The target was a bacterial DUF4325 domain-containing protein.

Target sequence: MDEVKVNIFSIVGQEDCTLPEDGDKVYKTIQKILNENKKASLSFLHVNKLTTAFLNNAIGKLYGEFDENKIKESLSVQDLSDSGKVRLKRVTTNAKNYFKNPEQIRASIQEILGEDDGE

Starting minibinder sequence: MSLKEKLRILFDLISKKQSEDSTVFFFMDLLAMESGNEDIDFDEFAAYLDPKDSEKAKELLKEILEEIKKLQ

A model of the two together, with the target as the first chain:
């Protein structure tokens, strides 16, 4: 299986990886690689600031399209700080849970927010 | 304004710019942060929003976080 290095800094164009829209760019790159049955090796080299907003869109959304085992076999991460690893773990855990039953999770959130005609 | 009303308004402000999935991800993170493992960065939060809504939403989030802490 061929491997493609994905330089996040190169895709985003700056050191701060904070915007959901920039996360979407990274998602599209990873999606193409996985659809070609290649491995994606993500490098966080030169990334200064990293947010859950970015990671949810770049990586979390993959769990809505690809099987967990395919992602585990095909996606690897390099050059991520210890705090970045913790944040990424939280993002992937939440994404897996959400995509098991997104309708149920959305309903639970709406119940917490209250009824549209409500309180 | 009740906490639920504030949460609803915040949800609507985020969903103007973000997909439903991304909006839900934000709220899963917000509602689970009671342990204090990660603080919300207001610059990160602003990235979810139309720039015109940014200051209103930041004030609203501050109020929400204070109220959630009282429920802890």
């Amino acid at each position: 299986m061929d491997e493609v290095k994905v330089n996040i800094f190169s895709i985003v164009g700056q050191e701060d990886c904070t915007l959901p829209e920039d996360g979407d760019k990274v998602y599209k790159t990873i999606q193409k690689i996985l659809n070609e049955n290649k491995k994606a090796s993500l490098s966080f080299l030169h990334v200064n600031k990293l947010t859950t907003a970015f990671l949810n869109n770049a990586i979390g959304k993959l769990y809505g399209e690809f099987d967990e085992n395919k992602i585990k076999e095909s996606l690897s991460v390099q050059d991520l700080s210890d705090s970045g690893k913790v944040r990424l773990k939280r993002v992937t855990t939440n994404a897996k849970n959400y995509f098991k039953n997104p309708e149920q999770i959305r309903a639970s959130i709406q119940e917490i927010l209250g009824e549209d005609d409500g309180e | 304004m009740s906490l639920k009303e504030k949460l609803r308004i915040l949800f609507d402000l985020i969903s103007k710019k973000q997909s439903e999935d991304s909006t839900v991800f934000f709220f899963m993170d917000l509602l689970a942060m009671e342990s204090g493992n990660e603080d919300i960065d207001f610059d990160e939060f602003a990235a979810y929003l139309d720039p015109k809504d940014s200051e209103k939403a930041k004030e609203l989030l501050k109020e929400i976080l204070e109220e959630i802490k009282k429920l802890q």

All structures, and all effects of substitutions on binding, were computed rather than measured.

The Arg8Phe/Phe25Val/Met28Val change seemed to hurt predicted binding severely. In the starting binder, Phe25 and Met28 lay against the target surface around Tyr98, while Arg8 hydrogen-bonded to target Gln110 and the Gly114 backbone. The variant could not be placed reliably on the target. Short valines may have left that surface uncovered, but no single substitution could be blamed. The starting design remained the reference, the best design so far and the basis for the next step.

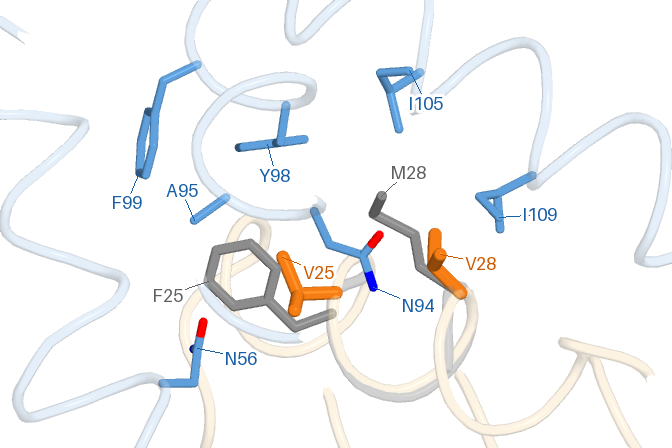
Phe25Val and Met28Val near target Asn56, Asn94, Tyr98 and Phe99, with old side chains in gray, new ones in orange and target residues in blue. Throughout, dashed lines are the polar contacts of just the one model drawn; a bond that most other predictions lack is treated as absent in the text.

In the Gln18Tyr variant, the modelled interaction with the target was strengthened. The glutamine, in a binder loop, had rested against target Pro20. Tyrosine kept that contact and also packed against and hydrogen-bonded to target Glu21. An aromatic ring suits the nonpolar face of a proline, and a hydroxyl can donate to a carboxylate, so tyrosine probably served both neighbours at once. This variant became the reference.

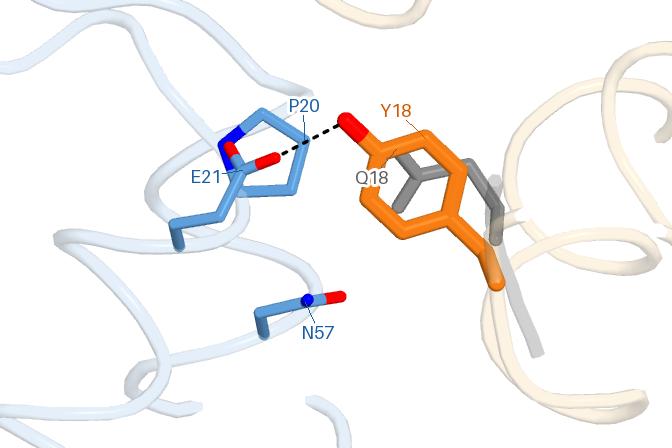
Gln18Tyr beside target Pro20, Glu21 and Asn57.

The bottom line on Glu20Asp/Glu38Phe/Ala47Arg was poorer predicted binding. The shorter Asp20, in the binder's second helix, lost the salt bridge to target Arg106, and Phe38, in a loop, gave up the one to target Arg90. Arg47 found no lasting partner, and the binder shifted. Lost charge pairing was a plausible cause, and the reference was kept.

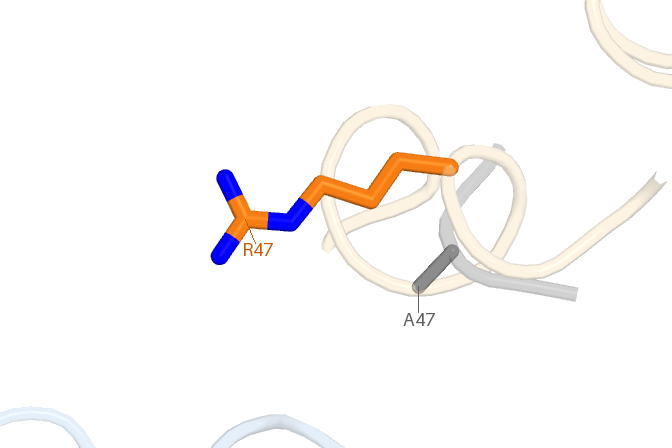
Ala47Arg, with the old binder laid onto the new pose and no target residue near enough to draw.

Introducing Glu20Gln/Ile40Phe/Asp43Leu into the binder raised its predicted affinity. Gln20 held target Arg106 by a hydrogen bond in place of a salt bridge. Loop residue Phe40 only grazed target Arg90, where isoleucine had packed, and Leu43, in the third helix, gave up a salt bridge to target Lys49. These contacts did not explain the gain. All three substitutions were carried forward.

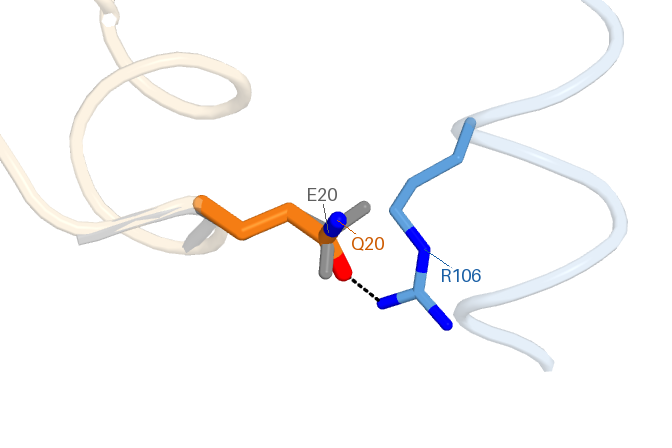
Glu20Gln beside target Arg106.

The Phe25Asp/Phe40Tyr change appeared very damaging to computed binding and was dropped. Binder Phe25 had nestled among target Asn56, Gly60, Lys61, Ala95, Tyr98 and Phe99, whereas Phe40 had made little contact. No dependable pose emerged. The cost of burying a carboxylate in the ring's place was the likelier cause, although the two substitutions were not separated.

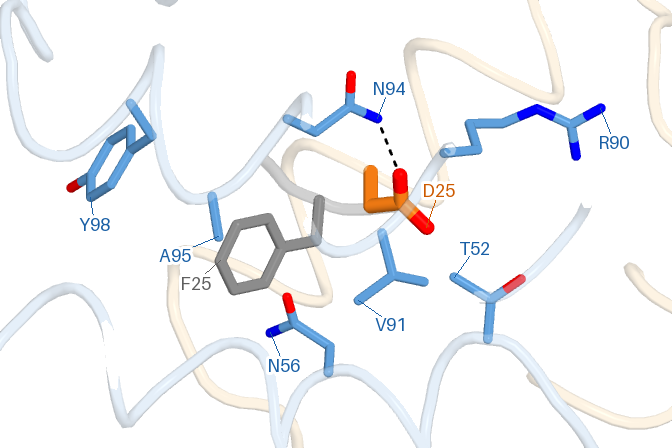
Phe25Asp with target Asn56, Asn94, Ala95 and Tyr98.

In the Arg8Lys variant, the predicted interaction was roughly preserved. Arginine, in the binder's first helix, had hydrogen-bonded to target Gln110 and leaned on Leu113, while lysine formed a salt bridge with target Glu115. The new pairing may have offset the contacts lost here and elsewhere. The reference retained Arg8.

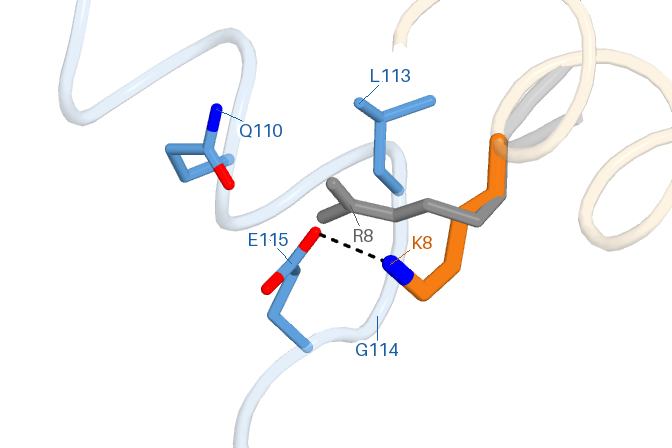
Arg8Lys near target Gln110, Leu113 and Glu115.

For Phe11Val/Val24Ile/Asp29Tyr, the verdict was much poorer predicted binding. Binder Phe11 had covered target Ile109 and Leu113, Val24 had fitted against target Tyr98, Arg106 and Ile109, and Asp29 had hydrogen-bonded to target Thr52, Asn56 and Asn94. Reduced nonpolar cover or a bulky ring in that polar site could have been responsible, but the variant's placement was too uncertain to tell. It was set aside.

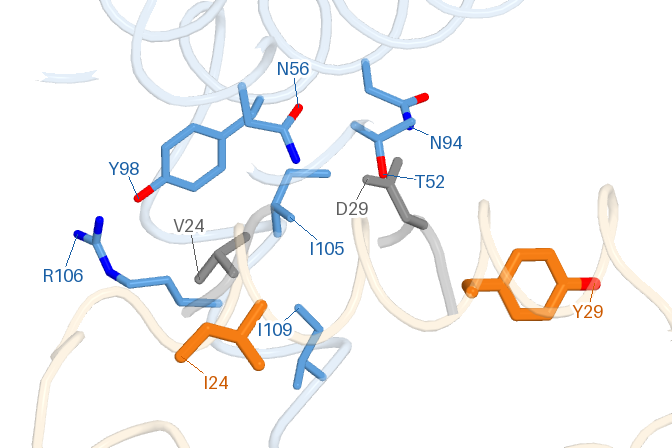
Asp29Tyr and Val24Ile, laid onto the earlier design's pose, near target Thr52, Asn56, Asn94, Tyr98 and Ile109.

Introducing Tyr18Arg/Tyr48Lys lowered the binder's expected affinity, and neither substitution was kept. Arg18 still touched target Pro20 and formed a salt bridge with Glu21. In the third helix, Tyr48 had packed against target Pro20 and Ala53 and hydrogen-bonded to Asn56, whereas lysine lay against target Leu19 instead. The binder shifted, and the new salt bridge apparently did not make up for what the tyrosines had provided.

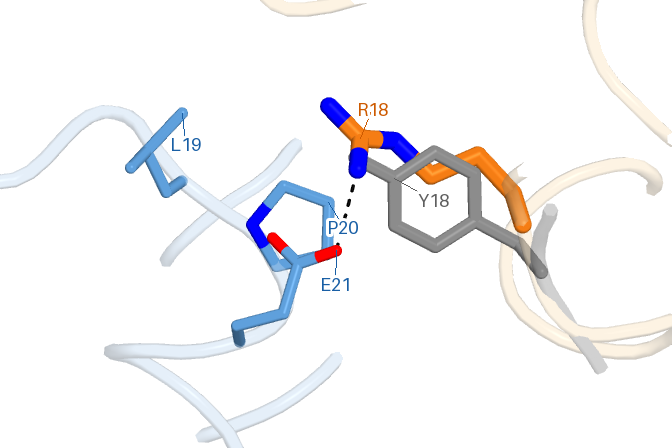
Tyr18Arg beside target Leu19, Pro20 and Glu21.

The Phe25Met change seemed to hurt modelled binding. Methionine, in the second helix, stayed against target Ala95, Tyr98 and Phe99 but no longer engaged Asn56, Gly60 or Lys61. Made alone, this substitution suggested that hydrophobicity was not enough, and that a broad, rigid ring spanned the site better than a flexible chain. Phe25 stayed.

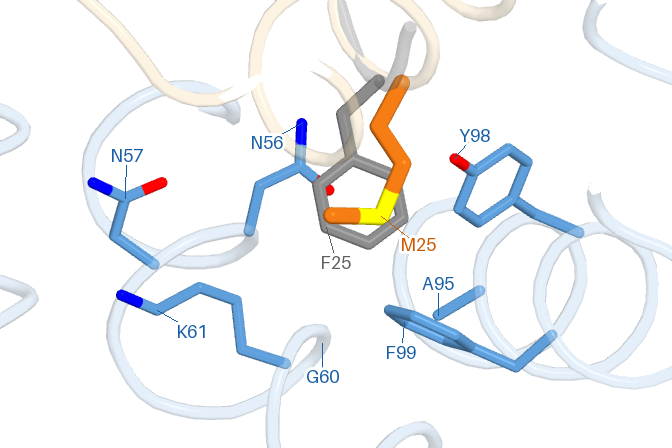
Phe25Met among target Asn56, Gly60, Lys61, Ala95, Tyr98 and Phe99.

In the Tyr18Leu/Phe27Ser/Ala47Arg variant, the computed interaction was greatly weakened. Leu18 kept target Pro20 but lost Glu21, Ser27 still touched target Ile109 with a much smaller side chain, and Arg47 again had no stable partner. The binder moved, and its Glu44 lost hydrogen bonds to target Thr52. Several losses probably added up, and the reference stood.

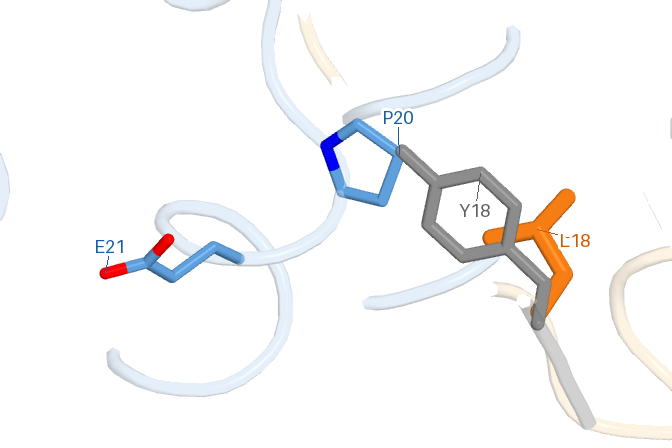
Tyr18Leu beside target Pro20 and Glu21.

The bottom line on Arg8Tyr/Lys17Asn was far poorer predicted binding. Both substitutions removed positive charge from the first helix, where Arg8 had contacted target Gln110 and Leu113 and Lys17 had paired with target Glu21. Losing that salt bridge may have mattered, but without a trustworthy pose the new contacts could not be read. The variant was discarded.

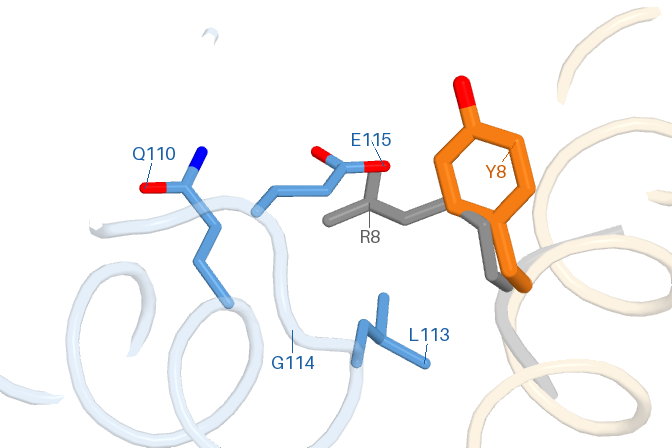
Arg8Tyr with target Gln110, Leu113, Gly114 and Glu115.

Introducing Phe11Trp/Tyr18Phe/Tyr48Gly reduced the predicted affinity, leaving the reference in place. Trp11 kept target Ile109 and Leu113 and also reached Gln110. However, Phe18, lacking the hydroxyl, lost target Glu21, and Gly48 had no side chain to offer target Pro20, Ala53 or Asn56. Glycine also tends to loosen helices, and these costs presumably outweighed any benefit from the larger ring.

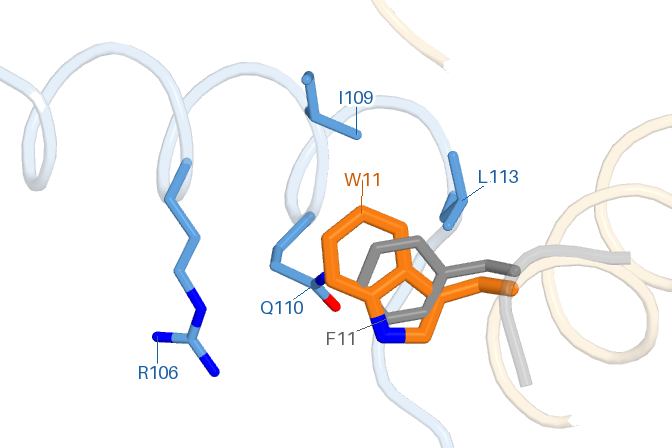
Phe11Trp near target Ile109, Gln110 and Leu113.

The Lys17Phe/Leu43Lys/Glu44Tyr change appeared to harm predicted binding badly and was not retained. Leu43 had been peripheral, but Lys17 had paired with target Glu21, and Glu44 had packed against target Thr51, hydrogen-bonded to Thr52 and formed a salt bridge with Arg87. No convincing bound arrangement was found, perhaps because aromatic rings could not replace those charged anchors.

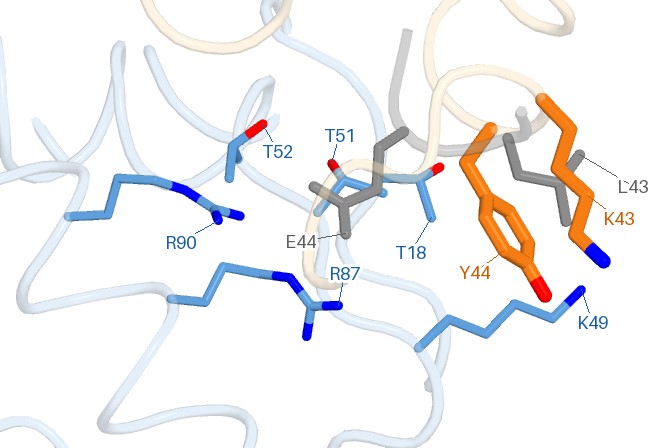
Glu44Tyr and Leu43Lys, laid onto the earlier design's pose, near target Lys49, Thr51, Thr52 and Arg87.

In the Glu44Asp/Lys70Ala variant, the predicted interaction was strengthened. Asp44, in the third helix, kept the salt bridge to target Arg87 and the hydrogen bond to the Thr52 backbone, and packed against both Thr51 and Thr52. Nearby, binder Phe40 and the Asp39 backbone engaged target Arg90, suggesting that the shorter acid let this loop settle closer. Position 70, in the fourth helix, had no persistent target contact before or after, though an indirect contribution could not be excluded. Both substitutions entered the reference.

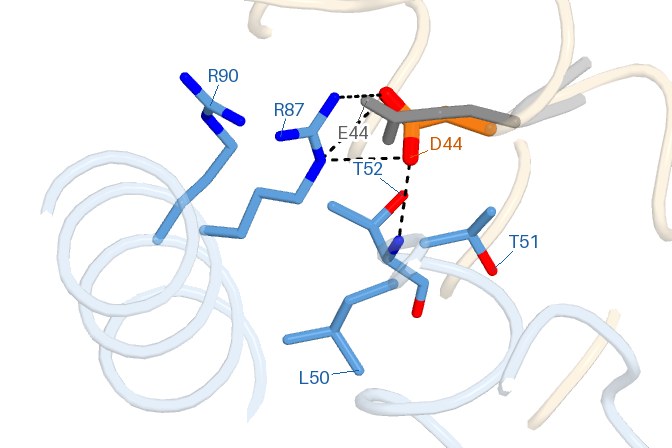
Glu44Asp near target Thr51, Thr52, Arg87 and Arg90.

For Asp21Arg, the result was much poorer computed binding. The aspartate, in the binder's second helix, had hydrogen-bonded to target Tyr98 and lain against Tyr98 and Phe99. Arginine still touched both and hydrogen-bonded to target Asn57, but brought its positive charge close to target Lys61. Repulsion probably contributed to the accompanying shift, in which binder Lys17 and Tyr18 lost their polar links to target Glu21. Asp21 was kept.

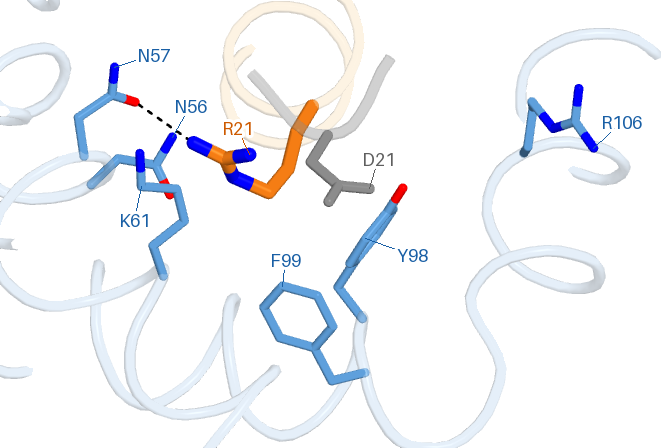
Asp21Arg among target Asn57, Lys61, Tyr98 and Phe99.

Introducing Gln20Asn/Phe25Leu/Ala47Phe sharply lowered the modelled affinity. The shorter Asn20 scarcely reached target Arg106, and Leu25 touched target Asn56, Ala95 and Tyr98 but lost Gly60, Lys61 and Phe99. Phe47 added packing against target Thr18, Leu19 and Thr51, apparently too little to repay the losses along the second helix. The reference was unchanged.

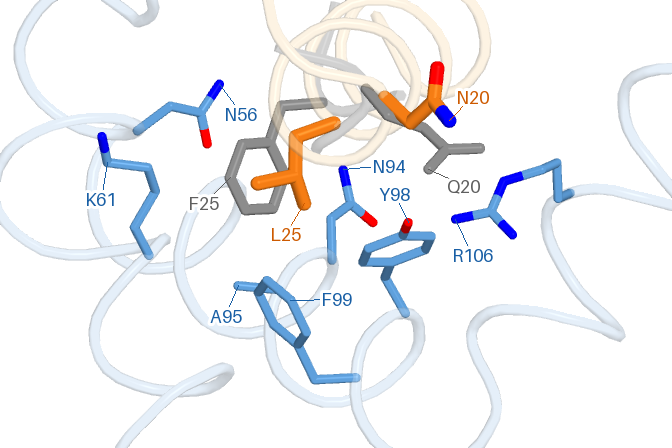
Phe25Leu and Gln20Asn near target Asn56, Ala95, Tyr98, Phe99 and Arg106.

The Gln20Glu change seemed to do little to predicted binding. Restoring the original glutamate exchanged the hydrogen bond to target Arg106 for a salt bridge and preserved the packing. Reach may therefore have mattered more than charge here, consistent with the setbacks of the combinations containing the shorter Asp20 or Asn20. The reference kept Gln20.

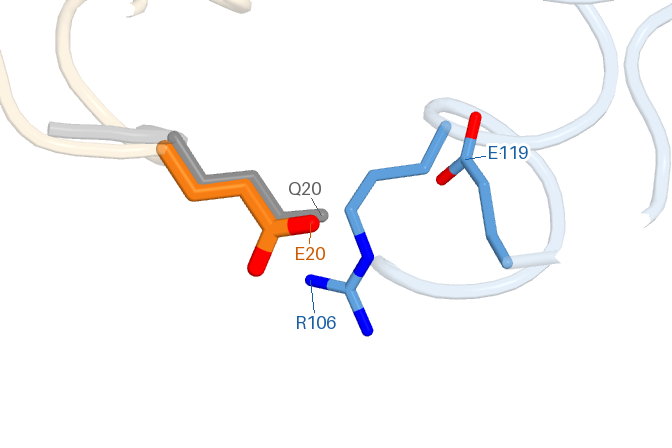
Gln20Glu with target Arg106 and Glu119.

In the Leu13Thr/Asp21Arg variant, the predicted interaction was severely weakened. Position 13, in the first helix, made no lasting target contact with either side chain. Arg21 again approached target Lys61, and binder Lys17 again lost its salt bridge to target Glu21. Since Asp21Arg alone had caused a large decline, it probably accounted for this one too. Neither substitution was adopted.

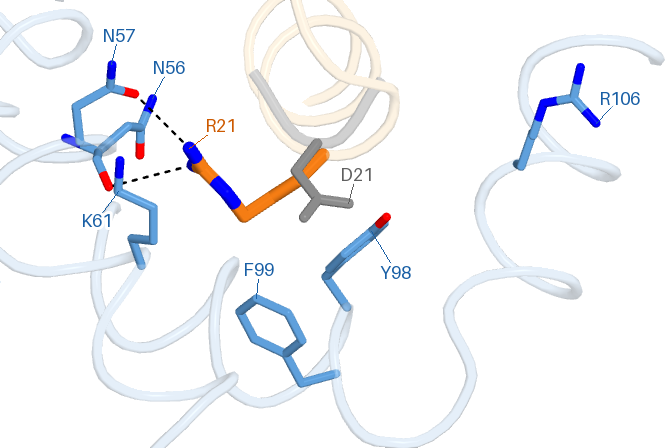
Asp21Arg near target Asn57, Lys61, Tyr98 and Phe99.

The best design overall was the reference established by Glu44Asp/Lys70Ala, which carried Gln18Tyr/Glu20Gln/Ile40Phe/Asp43Leu/Glu44Asp/Lys70Ala relative to the start. It was predicted to bind far better than the starting design, and its interface was modelled with confidence.

Final binder sequence: MSLKEKLRILFDLISKKYSQDSTVFFFMDLLAMESGNEDFDFLDFAAYLDPKDSEKAKELLKEILEEIKALQ

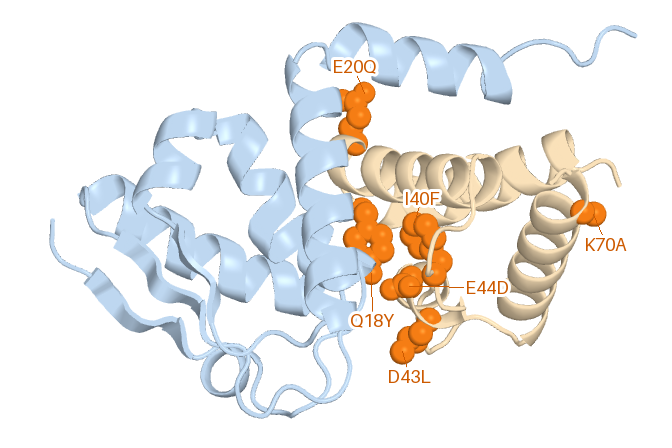
The whole final complex, with the target in pale blue, the binder in pale orange and the side chains that differ from the start as orange spheres.

The predictions favored a binder whose second helix presented a phenylalanine at position 25, spanning the target surface from Asn56, Gly60 and Lys61 to Ala95 and Phe99, and an aspartate at 21 to hydrogen-bond with target Tyr98. They also favored a tyrosine at loop position 18, against target Pro20 and Glu21. Single substitutions supported each of these choices. Binder position 20 accepted glutamine or glutamate, both long enough to engage target Arg106, and position 8 accepted arginine or lysine.

Other preferences rested on combined substitutions and were less certain. The favored design used nonpolar Phe11, Val24, Phe27 and Met28 to cover target Tyr98, Ile105, Ile109 and Leu113, and Tyr48 to meet target Pro20, Ala53 and Asn56. Its Lys17 and Glu38 paired with target Glu21 and Arg90, respectively, while Asp29 hydrogen-bonded to target Thr52, Asn56 and Asn94. An acid at binder position 44, apparently best an aspartate, joined target Arg87 and the Thr52 backbone.

The predictions argued most directly against an arginine at binder position 21, close to target Lys61, and against replacing the ring at 25. More tentatively, they disfavored shortening the side chain at 20, removing the tyrosine at 48, placing arginine at 47, and exchanging the binder's charged anchors for aromatic residues.